Biochemist: This site on the adaptor protein ClpS core domain-containing protein mixes greasy helical side chains with carboxylates, which are costly to take out of water. How does an antibody Fv cover both?

The target sequence: MAGTTLDTDIDRSAKDDLSKLYHVIILNDDDHTFEYVIEMLQAIFGLPYATALAHTVEADSTGSSIVFTTTLKEAEHKRDQIHAYGPDWRLPHSRGSVAALVERAK

The starting Fv: VH: EVQLVQSGAEVKKPGSSVKVSCKASGGNFRYDPNSWVRQAPGQGLEWMGVIVLIVDFTNYAQKFQGRVTITADESTSTAYMELSSLRSEDTAVYYCARKVYDPDTGRMRLYWGQGTLVTVSS VL: NFMLTQPHSVSESPGKTVTISCTRSSGERIGGSVQWYQQRPGSAPTTVIYDASFRQSGVPDRFSGSIDSSSNSASLTISGLKTEDEADYYCQSKDRSTKIYVFGGGTKLTVL

Computed backbone of the complex, before any changes:
């Protein structure tokens, strides 16, 4: 916590800390099927099928999707679970997991 | 089973606009990407743009940016493509297409409408 | 933007095998987001292959798709050619940076 020329920002920052959350974001690629992404999202996040499908469609359409929003430690744990899910056995050229990022929510 | 039914043929004057509709049945309209493709007489297929309602996403080919507007009405399961400032070279058959994920088979299916002829003539 | 190049026409005899190529211009490598469409004269297109190698339901298994990364191309292969296979064939791929789709110029298949 900075205590210099940012005193007004510290007051606003303390308010923001009470709601500070982090996004888990998946990135689109050509190495994973819709089936893989839906299954992975359901397994890791417990998402309903329709929600997992919506995220998969979003990643495919726009390039990325925010699939979960939580505390920093949990978000990093979920990212690590995504990275540990491995390649898509349906696709011979799949070499690893879907890429995922953790970013501060606004 | 998914079906796409488009509005009927239109004859338009240069400088006007046309709005083609595409009514979908089956599938999940909100989740399924709805694309528009045109084909001028004797020519190949040309991608125009897409709308995906669940994620509030639209995107257009650069050639049509500023002249095309793709919209959808979820309550009627109908997608629309409006092309403005029409010219004679916009004479074409306009197709809608829909990408449907089938949860039972885990497969995608891409469906096409029957096409709508738009003729631009003075 | 990129271009997808297809041969203008191909011809082959019934019972034989034909391969239609779809080559992506420089830039991104061709990925798994490749579709193949069939269009008979006077008809709307129909989908044959999606996502490089998956046949749409109802498409005969003599149709197959593949990717060749070394030549940056996709291929549609039709074995056991039948006269009803005579049509125009279009490939389509996605530009990952702009999220637009691009069609190849189309290939007229003649079965003689």
């Amino acid at each position: 916590m900075a205590g210099t020329t940012l005193d007004t920002d510290i007051d606003r920052s303390a308010k923001d800390d009470l709601s500070k959350l982090y996004h888990v974001i998946i990135l689109n690629d050509d190495d994973h099927t819709f089936e893989y992404v839906i299954e992975m999202l359901q397994a890791i996040f417990g998402l309903p099928y329709a929600t997992a499908l919506a995220h998969t469609v979003e990643a495919d359409s726009t390039g990325s999707s925010i699939v979960f929003t939580t505390t920093l430690k949990e978000a990093e744990h979920k990212r690590d679970q995504i990275h540990a899910y491995g390649p898509d056995w349906r696709l011979p050229h799949s070499r690893g997991s879907v890429a995922a990022l953790v970013e501060r929510a606004k | 089973e998914v079906q796409l039914v488009q509005s009927g043929a239109e004859v338009k004057k240069p400088g006007s606009s046309v709005k083609v509709s595409c009514k979908a049945s089956g599938g999940n309209f909100r989740y399924d990407p709805n694309s528009w493709v045109r084909q001028a007489p004797g020519q190949g297929l040309e991608w125009m743009g897409v709308i995906v309602l669940i994620v509030d996403f639209t995107n257009y080919a650069q050639k049509f940016q500023g002249r095309v507007t793709i919209t959808a009405d979820e309550s009627t399961s109908t997608a629309y493509m409006e092309l403005s400032s029409l010219r004679s070279e916009d004479t074409a058959v306009y197709y809608c297409a829909r990408k449907v994920y089938d949860p039972d088979t885990g497969r995608m299916r891409l469906y096409w409408g029957q096409g709508t002829l738009v003729t631009v003539s003075s | 933007n990129f271009m997808l190049t297809q041969p203008h026409s191909v011809s082959e005899s019934p019972g034989k095998t034909v391969t239609i190529s779809c080559t992506r211009s420089s830039g991104e490598r061709i990925g798994g987001s490749v579709q193949w469409y069939q269009q008979r004269p006077g008809s709307a297109p129909t989908t044959v292959i999606y996502d490089a190698s998956f046949r749409q339901s109802g498409v005969p298994d003599r149709f197959s798709g593949s990717i060749d990364s070394s030549s940056n191309s996709a291929s549609l292969t039709i074995s056991g050619l039948k006269t009803e296979d005579e049509a125009d064939y279009y490939c389509q791929s996605k530009d990952r940076s702009t999220k637009i789709y691009v069609f190849g110029g189309g290939t007229k298949l003649t079965v003689l």

Structural biologist: The structures and binding changes here all come from prediction, not from the lab. Numbering runs sequentially along each chain. I call binder residues heavy or light; the others are the target's.

Biochemist: Does light Lys99 to Arg strengthen the binder's hold?

Structural biologist: Yes, predicted binding strengthens. The lysine rests against target Thr62. Arginine keeps that contact and hydrogen-bonds to Asn28 and the Asp60 backbone, probably because its branched tip offers more widely spread donors. Light Lys94 also gains a bond to Asn28. This design becomes the running best.

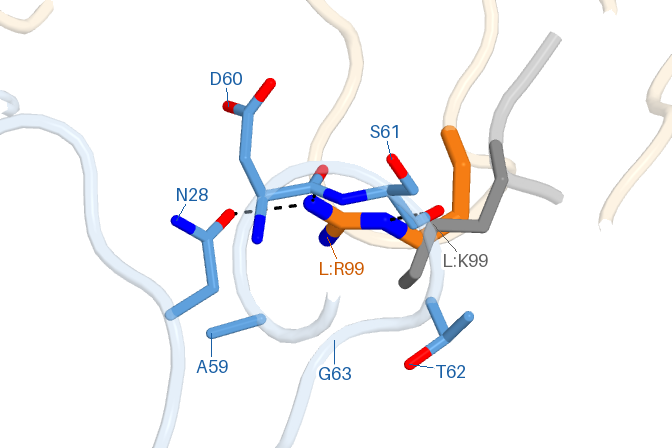
Light Lys99 to Arg, with the old side chain gray, the new one orange, and target residues, including Asn28, Asp60 and Thr62, blue. These views use one predicted model apiece and draw its polar contacts as dashes; only those that persist from model to model count as bonds in the text.

Biochemist: Do heavy Tyr31 to Val, Phe57 to Asp and Arg107 to Tyr make it a weaker binder?

Structural biologist: Yes, far weaker by prediction, with no reliable pose. In the running best, heavy Tyr31 covers target Leu53 and Ala54, heavy Phe57 covers Ser61 and Thr62, and heavy Arg107 grazes Glu35. Losing two rings is a plausible cause, but no mutation is isolated.

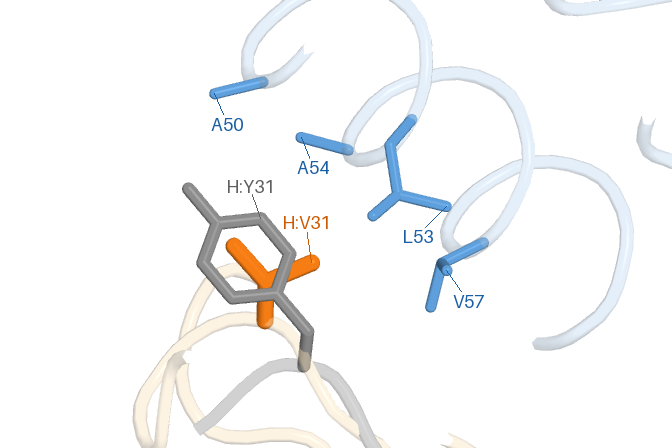
Heavy Tyr31 to Val beside target Leu53 and Ala54.

Biochemist: How does heavy Val52 to Asn change affinity?

Structural biologist: It is expected to lower it sharply. The valine only brushes target Val57 and Ser61, yet with asparagine the binder's placement becomes uncertain. Those light contacts hardly explain it; perhaps an amide is poorly tolerated in a sheltered spot.

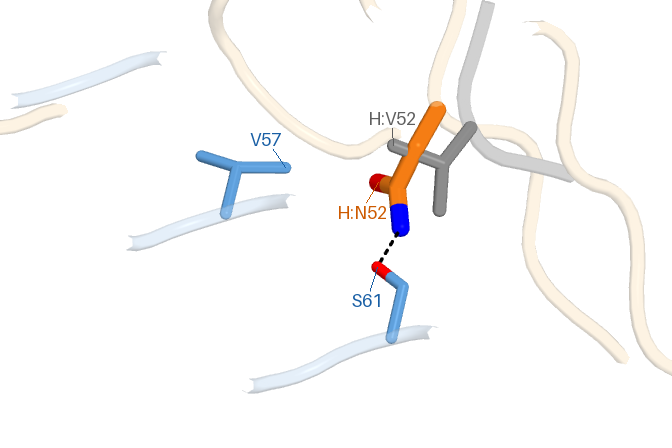
Heavy Val52 to Asn near target Val57 and Ser61.

Biochemist: What is your best estimate for heavy Lys99 to Tyr, Tyr101 to Arg and Gly106 to Tyr?

Structural biologist: They greatly weaken modelled binding, and no convincing complex forms. They remove the lysine paired with target Asp60 and the ring lying against Phe34, Glu35, Ile38, Tyr49 and Leu53, while adding bulk near Glu35. Any of these could contribute.

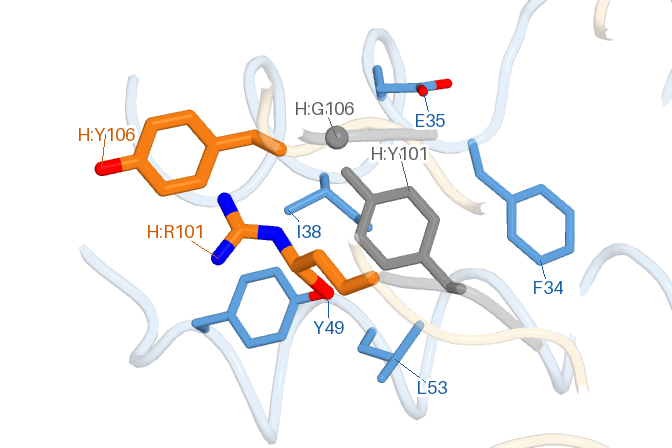
Heavy Tyr101 to Arg and Gly106 to Tyr, with target Phe34, Glu35, Ile38, Tyr49 and Leu53.

Biochemist: Is heavy Phe57 to Leu, with light Lys94 to Arg and Tyr101 to Phe, harmful or helpful?

Structural biologist: Harmful, in the prediction. Leucine keeps target Ser61 but loses Thr62. Arginine preserves the salt bridge and backbone bond to Asp60 but drops the bond to Asn28, and the new phenylalanine loses a faint touch on Asp60. Small losses may be adding up.

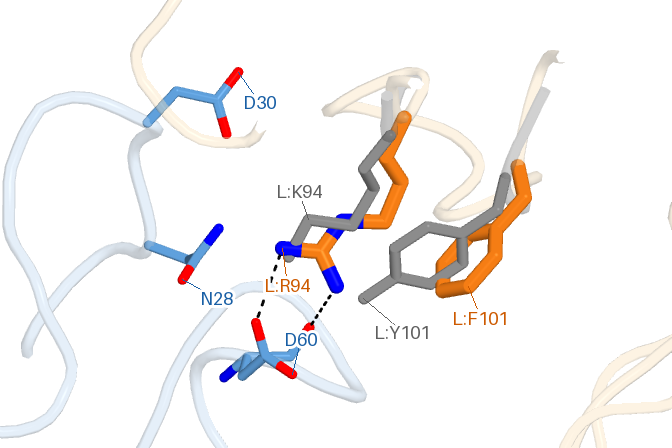
Light Lys94 to Arg and Tyr101 to Phe near target Asn28, Asp30 and Asp60.

Biochemist: What happens to affinity with heavy Val55 to Arg, plus light Arg29 to His and Arg96 to His?

Structural biologist: Computed affinity falls steeply, leaving no trustworthy pose. Beforehand, the valine touches target Glu58, light Arg29 pairs with Asp31, and light Arg96 lies against Asp30. Mostly neutral histidines may suit that acidic loop poorly, though the bulky new arginine could also interfere.

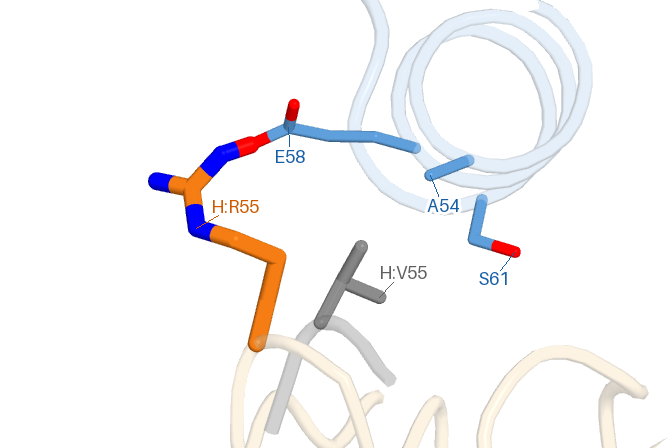
Heavy Val55 to Arg beside target Ala54, Glu58 and Ser61.

Biochemist: Do light Gly32 to Asn, Lys94 to Gln and Tyr101 to His strengthen the hold?

Structural biologist: No, predicted binding gets weaker. Asparagine adds hydrogen bonds to target Asp30 and Asp31, but glutamine gives up the lysine's salt bridge to Asp60 and its hydrogen bonds. Histidine makes no lasting contact, and light Arg99 loses its bond to Asn28. The losses apparently outweigh the gains.

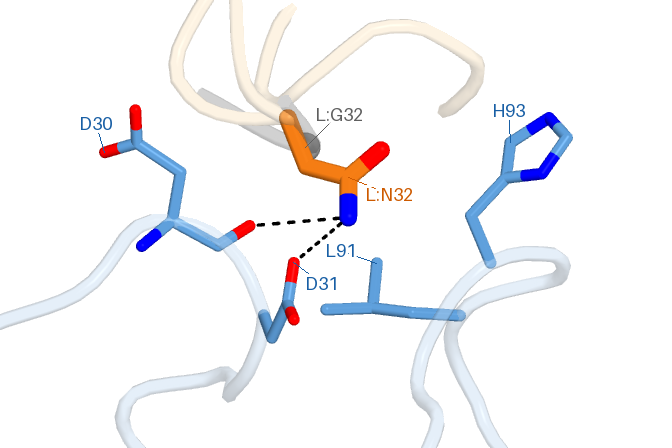
Light Gly32 to Asn with target Asp30, Asp31, Leu91 and His93.

Biochemist: Do heavy Asp104 to Leu and Met108 to Asn, with light Gly32 to Tyr, give a weaker binder?

Structural biologist: Not weaker; stronger, as modelled. Tyrosine lays a ring against target Asp30 and His93, where glycine has no side chain to offer, and the backbones of light Tyr32 and Ser33 bond to Asp30. Heavy Asn108 touches Phe34 as methionine does, and heavy Leu104 has no regular partner. Heavy Tyr101 and Pro103 lose some helix contacts, but all three mutations enter the running best.

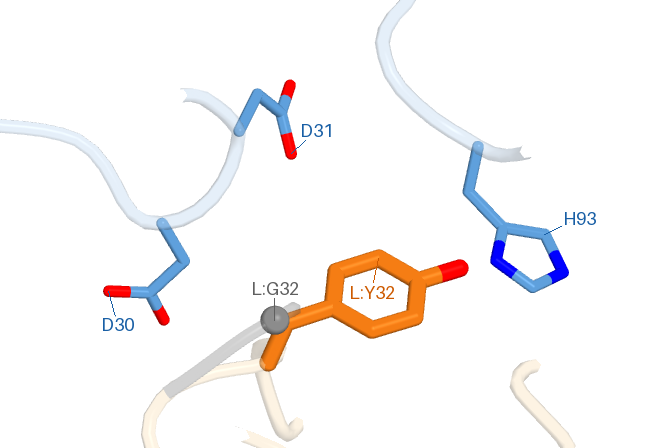
Light Gly32 to Tyr with target Asp30, Asp31 and His93.

Biochemist: How does heavy Tyr31 to His change affinity?

Structural biologist: It lowers predicted affinity a great deal. Histidine still meets target Leu53 and Ala54 but misses Ala50, and light Tyr32 and Ser33 lose their Asp30 bonds, although heavy Tyr101 regains helix contacts. I infer that this nonpolar patch prefers the larger, greasier ring.

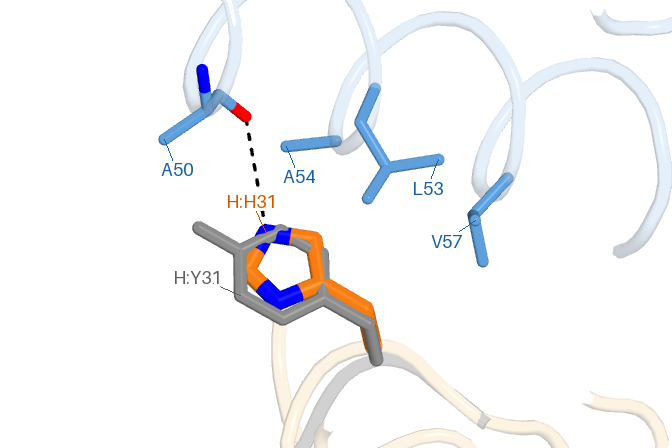
Heavy Tyr31 to His beside target Ala50, Leu53 and Ala54.

Biochemist: Does returning heavy Asn108 to Met strengthen, weaken or preserve binding?

Structural biologist: It weakens it, by this computed estimate, so asparagine itself contributes to the running best. Both residues touch target Phe34, so that contact doesn't explain the difference. With methionine, light Tyr32 gains contacts with Leu91 and His93, while it and light Ser33 lose their Asp30 bonds, suggesting an indirect effect on how the binder sits.

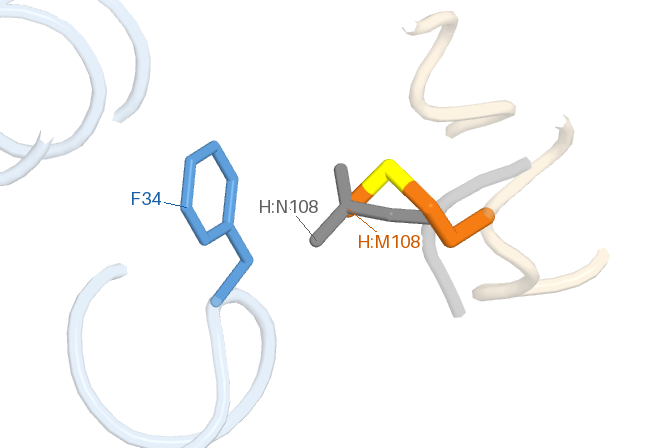
Heavy Asn108 to Met beside target Phe34.

Biochemist: Is light Lys94 to Tyr harmful or helpful to the complex?

Structural biologist: Harmful, as predicted. Lysine bonds to target Asn28 and to both the backbone and carboxylate of Asp60, whereas tyrosine merely skims Ser61. Light Arg99 also loses its bonds to Asn28, Asp60 and Ser61, gaining one to Thr62. The lysine seems to organize this polar network.

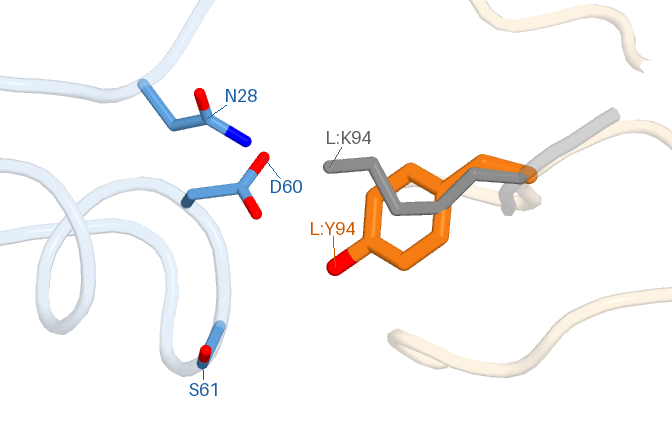
Light Lys94 to Tyr near target Asn28, Asp60 and Ser61.

Biochemist: What happens to affinity with heavy Gly106 to Asp, plus light Tyr32 to Asp and Arg96 to Tyr?

Structural biologist: Expected affinity falls a long way, and the pose is unresolved. The design removes the ring against target Asp30 and His93 and the arginine's salt bridge to Asp30. It also puts carboxylates at positions facing Glu35 and Asp30, so repulsion is plausible.

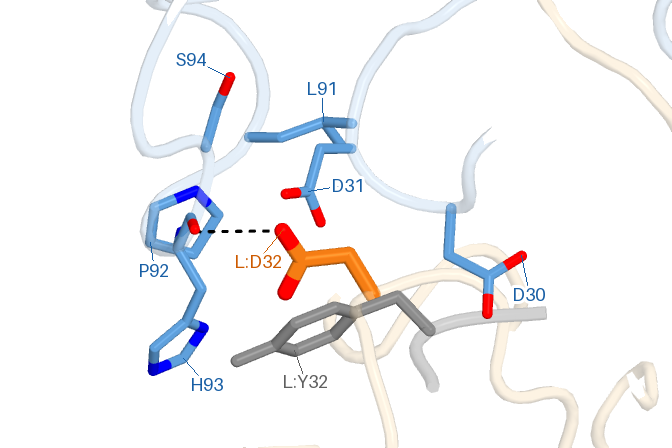
Light Tyr32 to Asp with target Asp30, Asp31 and His93.

Biochemist: Does light Gly31 to His strengthen the hold?

Structural biologist: No, modelled binding stays roughly where it is. Histidine leans on target Asp30, which glycine scarcely reaches, and heavy Tyr101 recovers Tyr49 and Leu53. But light Ser33 and Arg99 lose bonds to Asp30 and Asn28, respectively. The changes may cancel, and the running best keeps glycine.

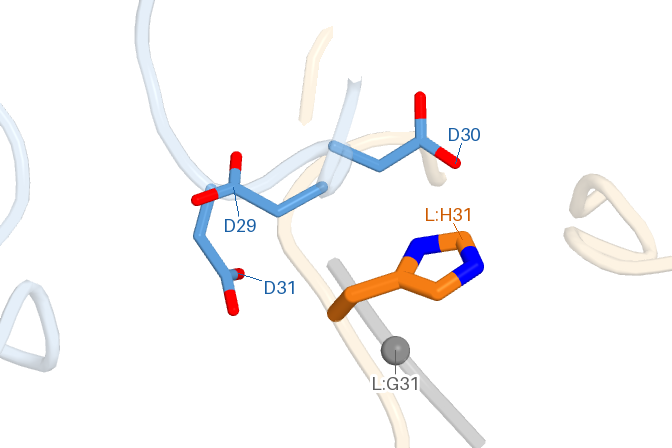
Light Gly31 to His beside target Asp29, Asp30 and Asp31.

Biochemist: Do heavy Pro33 to Asp, Asn108 to Leu and Leu110 to Ile make a weaker binder?

Structural biologist: Yes, a weaker one by prediction. Proline just reaches target Ser61, while aspartate brings a like charge close to Asp60, which is probably unfavorable. Heavy Leu108 lets go of Phe34, heavy position 110 has no stable contact either way, and light Tyr32 and Ser33 lose their Asp30 bonds.

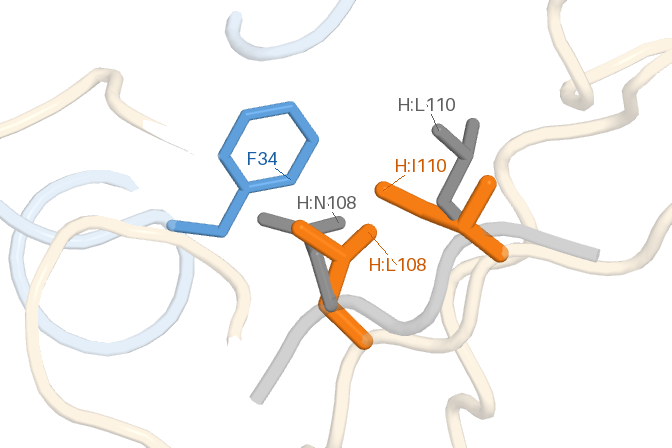
Heavy Asn108 to Leu and Leu110 to Ile, with target Phe34.

Biochemist: What is your estimate for heavy Asn108 to Ser, with light Tyr32 to Arg and Arg99 to Asn?

Structural biologist: They weaken computed binding severely. Light Arg32 retains target Asp30 and His93, even adding a bond to the latter, but serine hardly reaches Phe34. Light Asn99 holds only Thr62, perhaps being too short for arginine's bonds to Asn28, Asp60 and Ser61. The blame can't be apportioned.

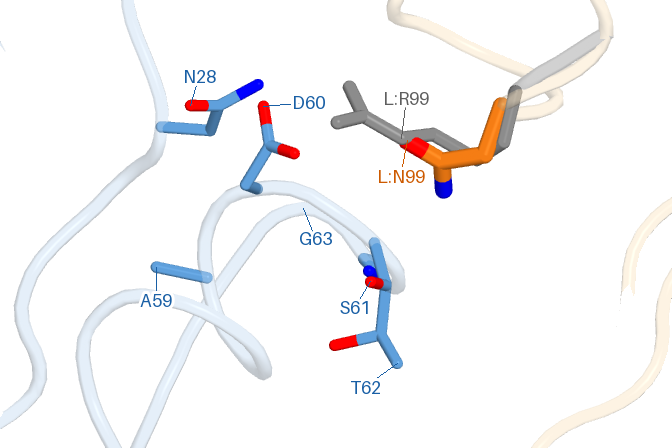
Light Arg99 to Asn near target Asn28, Asp60, Ser61 and Thr62.

Biochemist: Are heavy Phe57 to Tyr and Tyr101 to Val, with light Tyr32 to Asp, harmful or helpful?

Structural biologist: Very harmful, in the prediction. Heavy Tyr57 adds a bond to the target's Ser61 backbone, and heavy Val101 keeps Phe34 while trading Ile38 for Leu53. Light Asp32 loses the ring's packing and sits near Asp31. Repulsion and lost aromatic surface are both candidate causes.

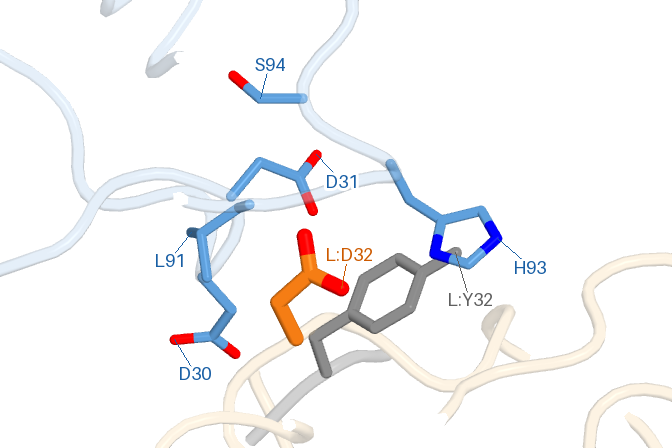
Light Tyr32 to Asp near target Asp30, Asp31, Leu91 and His93.

Biochemist: What happens to affinity with heavy Asn28 to Ser, Ile54 to Val and Lys99 to Arg?

Structural biologist: Predicted affinity rises, and all three join the running best. Valine settles against target Val57, which isoleucine only grazes, and heavy Pro103 regains Tyr49. Heavy position 28 has no consistent contact either way. Arginine loses the lysine's Asp60 salt bridge and Phe34 contact, and heavy Asn108 also leaves Phe34, so the contacts don't readily explain the gain.

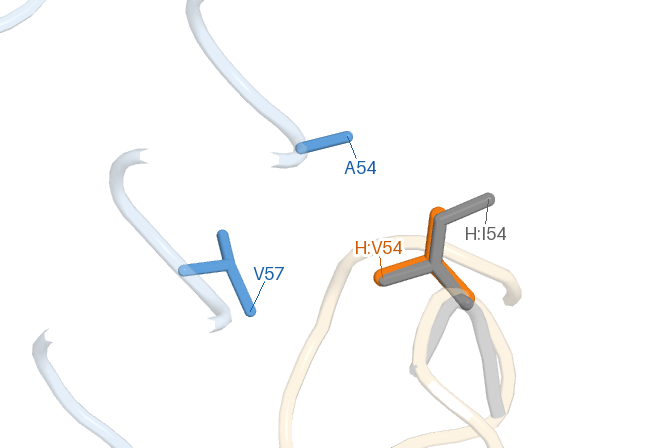
Heavy Ile54 to Val beside target Ala54 and Val57.

Biochemist: Do light Phe54 to Met, Lys94 to Thr and Arg96 to Glu strengthen the hold?

Structural biologist: No, modelled binding gets much weaker, with no dependable pose. The mutations remove the ring on target Leu91 and the lysine paired with Asp60, and reverse a charge beside Asp29 and Asp30. An electrostatic mismatch is a reasonable inference.

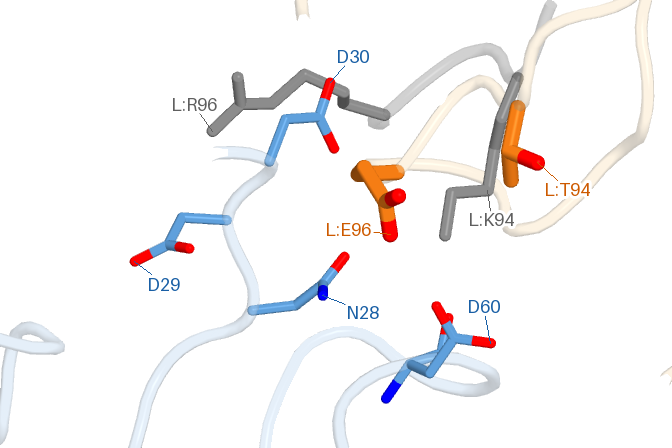
Light Arg96 to Glu and Lys94 to Thr, laid onto the earlier design's pose, with target Asn28, Asp29, Asp30 and Asp60.

Biochemist: Which design is best overall?

Structural biologist: The one carrying heavy Ser28, Val54, Arg99, Leu104 and Asn108 with light Tyr32 and Arg99. It is predicted to bind far better than the start, with a confidently modelled interface.

Its sequence: VH: EVQLVQSGAEVKKPGSSVKVSCKASGGSFRYDPNSWVRQAPGQGLEWMGVIVLVVDFTNYAQKFQGRVTITADESTSTAYMELSSLRSEDTAVYYCARRVYDPLTGRNRLYWGQGTLVTVSS VL: NFMLTQPHSVSESPGKTVTISCTRSSGERIGYSVQWYQQRPGSAPTTVIYDASFRQSGVPDRFSGSIDSSSNSASLTISGLKTEDEADYYCQSKDRSTRIYVFGGGTKLTVL

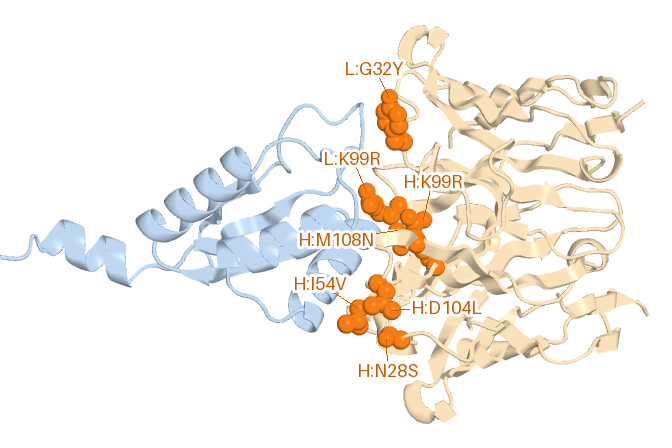
The whole final complex, with the target pale blue, the binder pale orange and side chains that differ from the start as orange spheres.

Biochemist: So what does this target want from a binder?

Structural biologist: Along its helices, the predictions favor aromatic and nonpolar side chains: heavy Tyr31 on Leu53 and Ala54, heavy Tyr101 on Phe34, Ile38 and Tyr49, heavy Phe57 on Ser61 and Thr62, and valines at heavy 52, 54 and 55. Around target Asn28 and Asp60, they favor long, positive hydrogen-bond donors, light Lys94 and Arg99. The target's loops also take rings, light Tyr32 against Asp30 and His93 and light Phe54 against Leu91.

Single mutations support heavy Tyr31, Val52 and Asn108 and light Lys94 and Arg99; the rest is inferred from contacts and grouped mutations. The predictions disfavor designs that shrink the contacting rings, put an amide at heavy 52, strip the light chain's positive donors, or place carboxylates near target Asp30, Asp31 or Asp60.